# Designing a minibinder for an enamine/imine deaminase

The target is an enamine/imine deaminase. The site considered here is a mostly helical surface that mixes small nonpolar side chains with polar and acidic ones. An 80-residue minibinder faces it with a β-sheet.

Target sequence: MSIERLETGARMSRIVKHNGTVYLCGQVCSDAEQNITEQTQTMLNKVEALLEQAGSSKKHMLSATIYVKSMEYFADMNAVWDAWVPEGYAPARACVEAKMARDALLVEISVVAALK

Starting binder sequence: DDFEYIEKVEILLRNSKYVIVKVYFKENDLSEEERARIARAAAERLLDERGLGDKVRFKSEEAGYLGSLAFALLFPERRR

Every structure and binding outcome here is computed, and none is measured.

At the start, binder strand 1 meets target Thr37 and Gln41, strands 2 and 4 lie against a nonpolar patch (target Ala79, Val80, Ala83 and Trp84), and strand 3 runs past target Asn78, Asp82 and Glu87. Each candidate is made from the best design so far and compared with it.

## Candidate 1: Glu62→Asn

Computationally, the binder carrying Glu62→Asn binds less well than the starting design. On strand 3, Glu62 rests against target Ala75 and Asn78, close to the like charge of Asp82. Asparagine removes that charge but finds no steady contact, and the binder shifts, with its Ser68 now hydrogen-bonding to target Asp76. The lost packing may outweigh the relief from repulsion. The replacement is dropped.

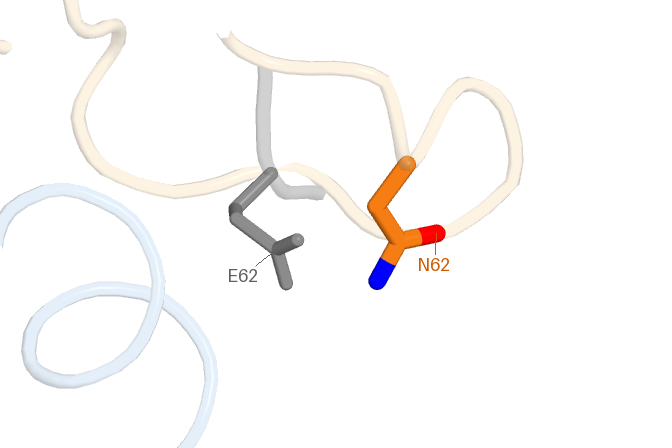
Glu62→Asn, with the old binder laid onto the new pose: the old side chain is gray, the new one orange, and target residues, blue in close-ups, are too distant to be drawn. Only one of the repeated predictions is pictured each time, with dashes for its possible hydrogen bonds; the text counts only contacts that most of the models share.

## Candidate 2: Arg14→Glu, Lys59→Arg and Leu66→Pro

With Arg14→Glu, Lys59→Arg and Leu66→Pro introduced, predicted affinity rises. On strand 3, Lys59 hydrogen-bonds to the target backbone at Asp82 and Val85. Arginine keeps the Asp82 bond and forms a salt bridge with target Glu87, plausibly helped by its broad guanidinium group. Binder positions 14 (strand 1) and 66 (a loop) make no steady target contact before or after, but the gain cannot be assigned to any one replacement. All three are carried forward.

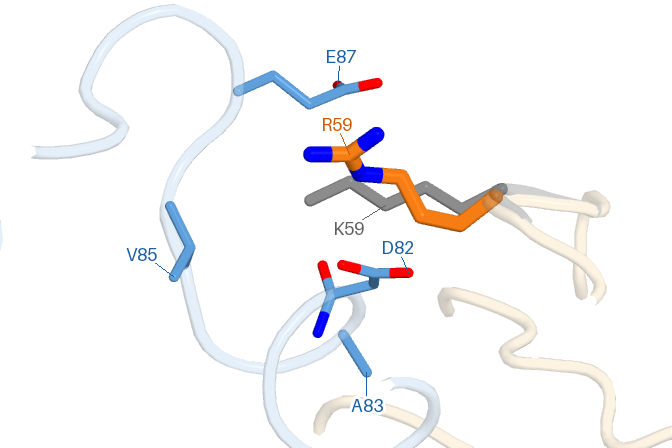
Lys59→Arg with target Asp82, Ala83, Val85 and Glu87.

## Candidate 3: Leu69→Val

For Leu69→Val, the direction of predicted binding is upward. Neither side chain at this strand 4 position steadily touches the target, so contacts do not explain the gain. Valine's preference for β-strands may help the sheet hold its shape. Val69 joins the best design so far.

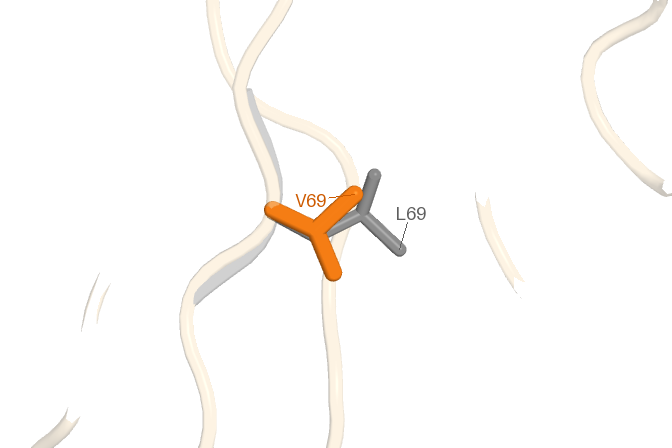
Leu69→Val, with no target residue near enough to draw.

## Candidate 4: Ala72→Leu

The computed verdict on Ala72→Leu is a greatly impaired binder. Ala72, on strand 4, fits against target Ala79 and Ala83, whereas the leucine variant cannot be placed with confidence. Facing methyl groups let a sheet and a helix approach closely, and leucine probably wedges them apart. Alanine stays.

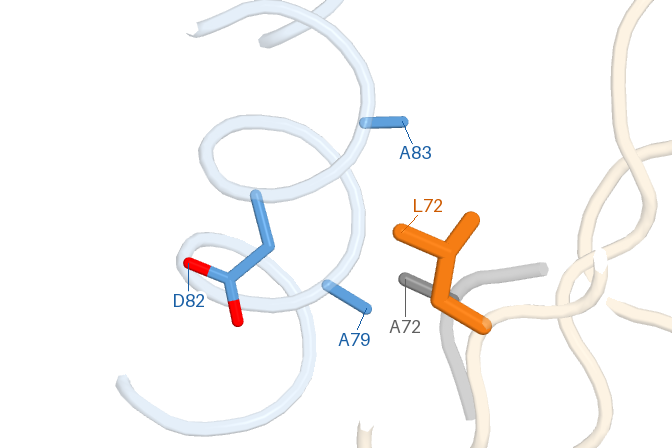
Ala72→Leu with target Ala79, Asp82 and Ala83.

## Candidate 5: Leu12→Ala, Tyr18→Asn and Glu62→Ala

Together, Leu12→Ala, Tyr18→Asn and Glu62→Ala are predicted to impair binding severely. Leu12 (strand 1) touches target Thr37, and Tyr18 (strand 2) lies against target Gln41, Ala83 and Trp84. In the best design so far, Glu62 meets target Phe74 and Ala75 and hydrogen-bonds to Asn78. Shortening all three leaves no reliable binding arrangement, perhaps through lost packing, though their effects cannot be separated. None is kept.

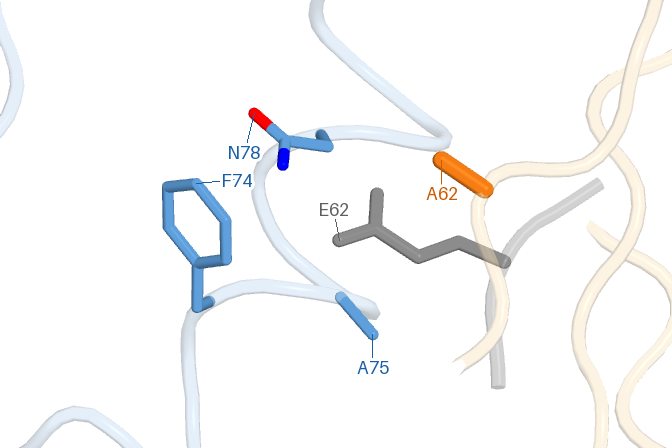
Glu62→Ala, with the variant laid onto the earlier design's pose, beside target Phe74, Ala75 and Asn78.

## Candidate 6: Leu13→Val

Computationally, the binder carrying Leu13→Val binds far less well than the best design so far. From strand 1, leucine reaches target Thr37 and Gln41, while the shorter valine reaches only Gln41. Binder Leu12, Tyr18 and Ile20 also lose their packing against target Thr37, Gln41 and Val80, respectively. Leucine's reach seems to seat this whole side of the interface, and it is retained.

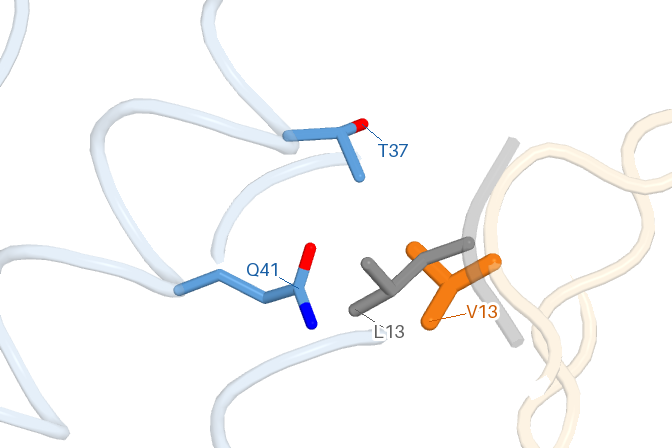
Leu13→Val with target Thr37 and Gln41.

## Candidate 7: Tyr18→Phe

With Tyr18→Phe introduced, modelled affinity falls. Tyrosine hydrogen-bonds to target Gln41 and nestles against Gln41, Ala83 and Trp84. Phenylalanine lacks only the hydroxyl, yet keeps just the Ala83 contact, suggesting that the hydrogen bond also positions the ring. Tyrosine stays.

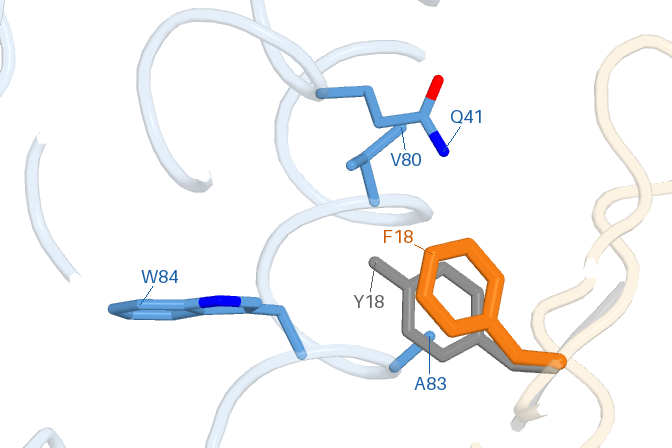
Tyr18→Phe with target Gln41, Val80, Ala83 and Trp84.

## Candidate 8: Arg59→Lys, Glu62→Asp and Tyr65→Met

For Arg59→Lys, Glu62→Asp and Tyr65→Met together, predicted binding moves downward. Lysine keeps arginine's bond to the target backbone at Asp82 and adds one at Val85. The shorter Asp62 retains target Ala75 and the Asn78 hydrogen bond but loses packing against Phe74 and Asn78. In a binder loop, Met65 settles against target Glu72, which tyrosine only grazes. These mixed changes single out no cause, and all three are dropped.

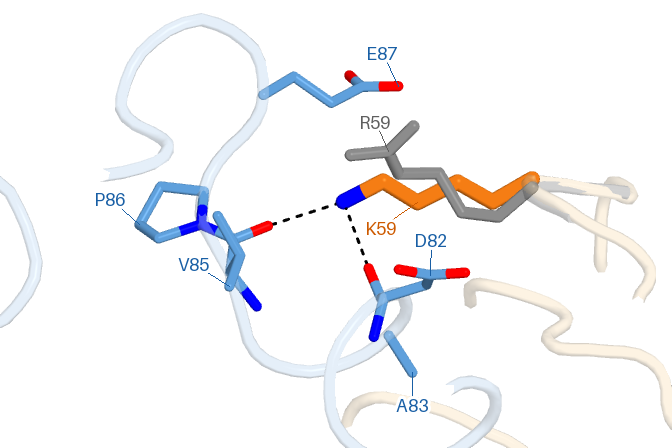
Arg59→Lys with target Asp82, Ala83, Val85, Pro86 and Glu87.

## Candidate 9: Tyr18→Ile

The Tyr18→Ile variant is computed to be a much poorer binder, and no dependable complex emerges. Isoleucine is nonpolar and suits a strand, but it has neither a hydroxyl for target Gln41 nor a flat ring to lay against Ala83 and Trp84. Hydrophobicity alone appears insufficient, and the replacement is discarded.

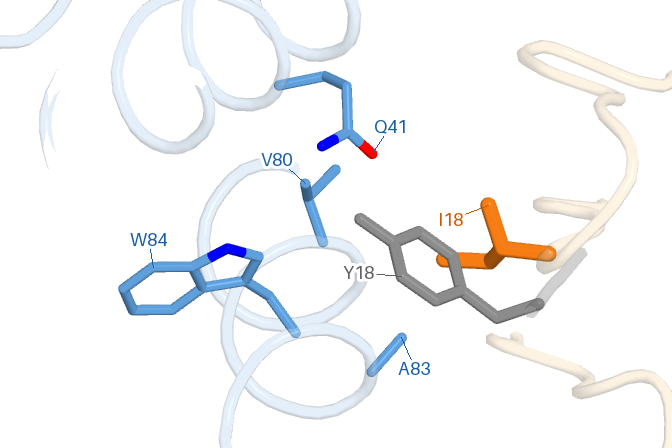
Tyr18→Ile with target Gln41, Val80, Ala83 and Trp84.

## Candidate 10: Lys17→Glu

Lys17→Glu is expected to make little or no difference to binding. Lys17, in a binder loop, sits near the like charge of target Lys58. Glutamate offers an opposite charge but only brushes that lysine. Water may screen such a loose pair, leaving little to gain. The best design so far keeps Lys17.

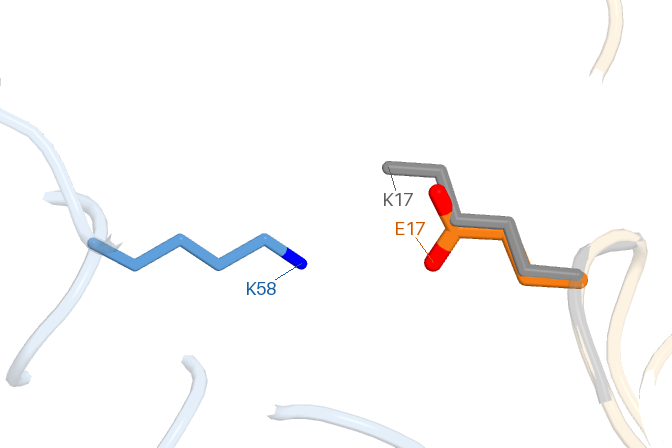
Lys17→Glu with target Lys58.

## Candidate 11: Tyr18→Asp

Computationally, the binder carrying Tyr18→Asp compares very unfavorably with the best design so far, and its placement becomes uncertain. Aspartate is probably too short to reproduce tyrosine's bond to target Gln41, and it would bring a charge toward nonpolar Ala83 and Trp84, where shedding water is costly. Tyrosine remains.

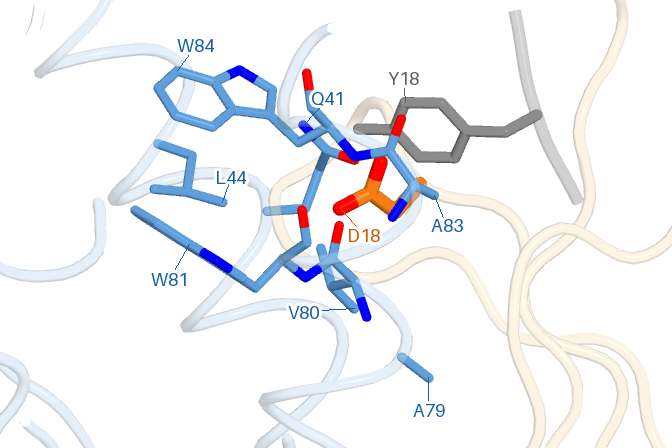
Tyr18→Asp, with the variant laid onto the earlier design's pose, among target residues including Gln41, Val80, Ala83 and Trp84.

## Candidate 12: Leu74→Val

With Leu74→Val introduced, predicted affinity falls. Both side chains touch target Ala83 from strand 4, so the differences lie elsewhere. Binder Arg59 gains a bond to the target backbone at Val85, but binder Tyr18 loses its hydrogen bond and packing with target Gln41. Leucine may help hold that tyrosine in place, and it is kept.

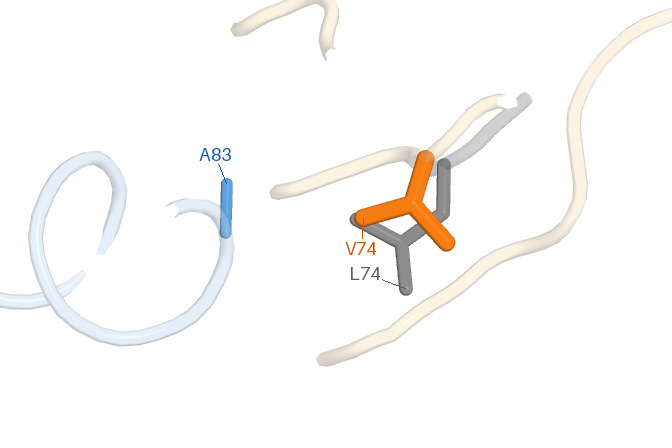
Leu74→Val with target Ala83.

## Candidate 13: Ala70→Met

For Ala70→Met, predicted binding moves sharply downward. Ala70, on strand 4, lightly skims target Ala75, Asp76 and Ala79. With methionine the binder sits differently, and the new side chain meets target Lys46 and Leu50 instead. A light contact need not mean spare room, and the original arrangement probably cannot accommodate methionine. Alanine stays.

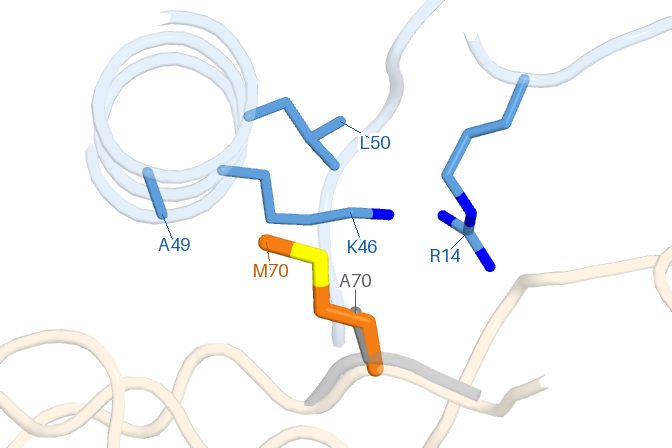
Ala70→Met, with the old binder laid onto the new pose, beside target Arg14, Lys46, Ala49 and Leu50.

## Candidate 14: Lys22→Ala

The computed verdict on Lys22→Ala is a severely impaired binder. On strand 2, Lys22 lies along target Asp76 and forms a salt bridge with it. Alanine has neither the reach nor the charge, and the variant finds no convincing position on the target. The ion pair likely anchors the sheet, and lysine is retained.

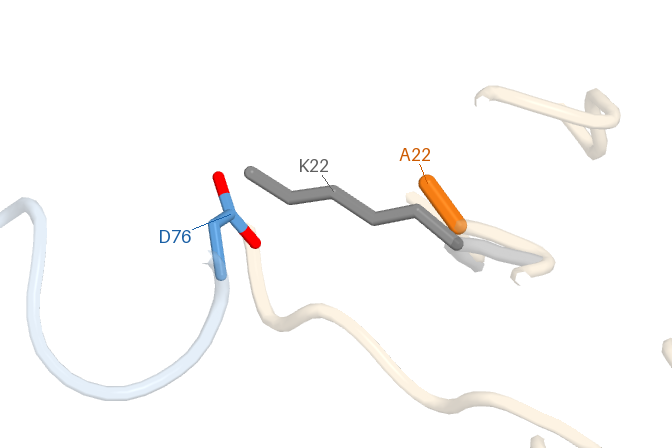
Lys22→Ala, with the variant laid onto the earlier design's pose, beside target Asp76.

## Candidate 15: Ser60→Asn, Ala70→Ser and Leu74→Phe

Ser60→Asn, Ala70→Ser and Leu74→Phe together are predicted to weaken binding greatly. Ser60, on strand 3, hydrogen-bonds to target Asp82, whereas asparagine only grazes Asp82 and Ala83. Ser70 makes faint contact with target Asp76 and Ala79, and binder Phe74 still meets target Ala83. Elsewhere, binder Leu13, Tyr18 and Ile20 lose packing against target Thr37, Gln41 and Val80, respectively. The added bulk may lift the sheet, though no single replacement can be blamed. None is kept.

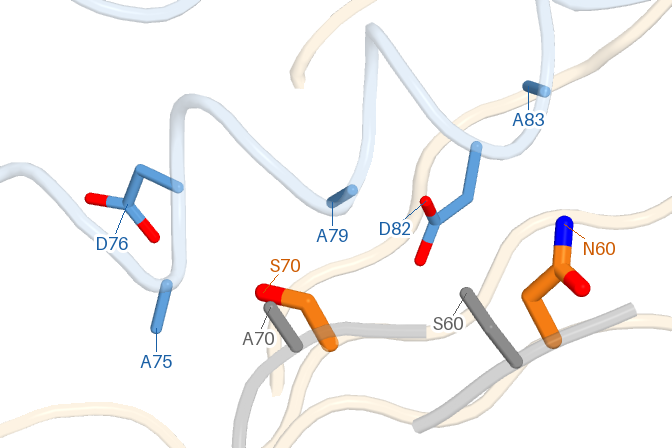
Ser60→Asn and Ala70→Ser with target Ala75, Asp76, Ala79, Asp82 and Ala83.

## Candidate 16: Glu62→Asn

Computationally, the binder carrying Glu62→Asn binds better than the best design so far, and the replacement is kept. Asparagine gives up glutamate's contacts with target Phe74 and Asn78, stays against Ala75 and hydrogen-bonds to Asp82. A neutral amide can donate to a carboxylate that glutamate would repel. The same replacement lowers predicted binding in candidate 1, so its value appears to depend on the replacements adopted since.

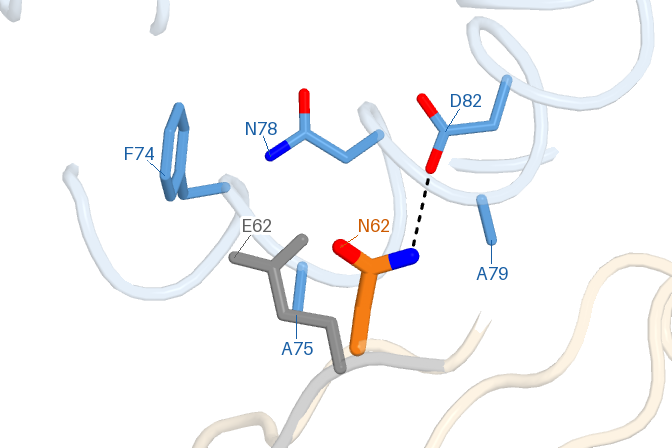
Glu62→Asn with target Phe74, Ala75, Asn78, Ala79 and Asp82.

## The resulting design

The best design overall is candidate 16, which carries Arg14→Glu, Lys59→Arg, Glu62→Asn, Leu66→Pro and Leu69→Val. It is predicted to bind far better than the start, with a confidently modelled interface.

Final binder sequence: DDFEYIEKVEILLENSKYVIVKVYFKENDLSEEERARIARAAAERLLDERGLGDKVRFRSENAGYPGSVAFALLFPERRR

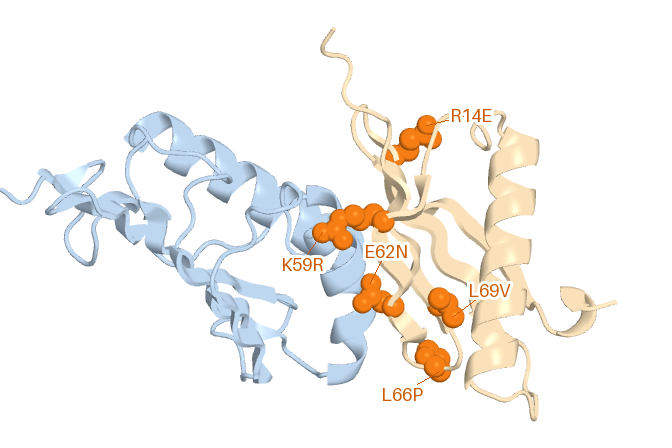
The whole final complex, with the target pale blue, the binder pale orange and side chains that differ from the start as orange spheres.

## What this target wants from a binder

The predictions favor a sheet lying close against target Ala79, Val80 and Ala83. Binder positions 70 and 72 should stay small, while 13 and 74 do better with leucine than valine. Position 18 favors tyrosine, whose ring meets target Ala83 and Trp84 and whose hydroxyl bonds to Gln41. Binder Leu12 and Ile20 add packing, although neither is tested alone.

Around this core, the predictions favor partners for the target's acids: binder Lys22 for Asp76, binder Ser60 and Asn62 for Asp82, and binder Arg57 and Arg59 for Glu87. Among these, only Lys22 and Asn62 are tested individually, and asparagine helps only in the later background. Away from the contacts, valine is favored at binder position 69.

The changes to avoid, on these predictions, are adding bulk where sheet and helix nearly meet, shortening the interface leucines, removing the charge at binder position 22, and giving up the hydroxyl or ring of binder Tyr18.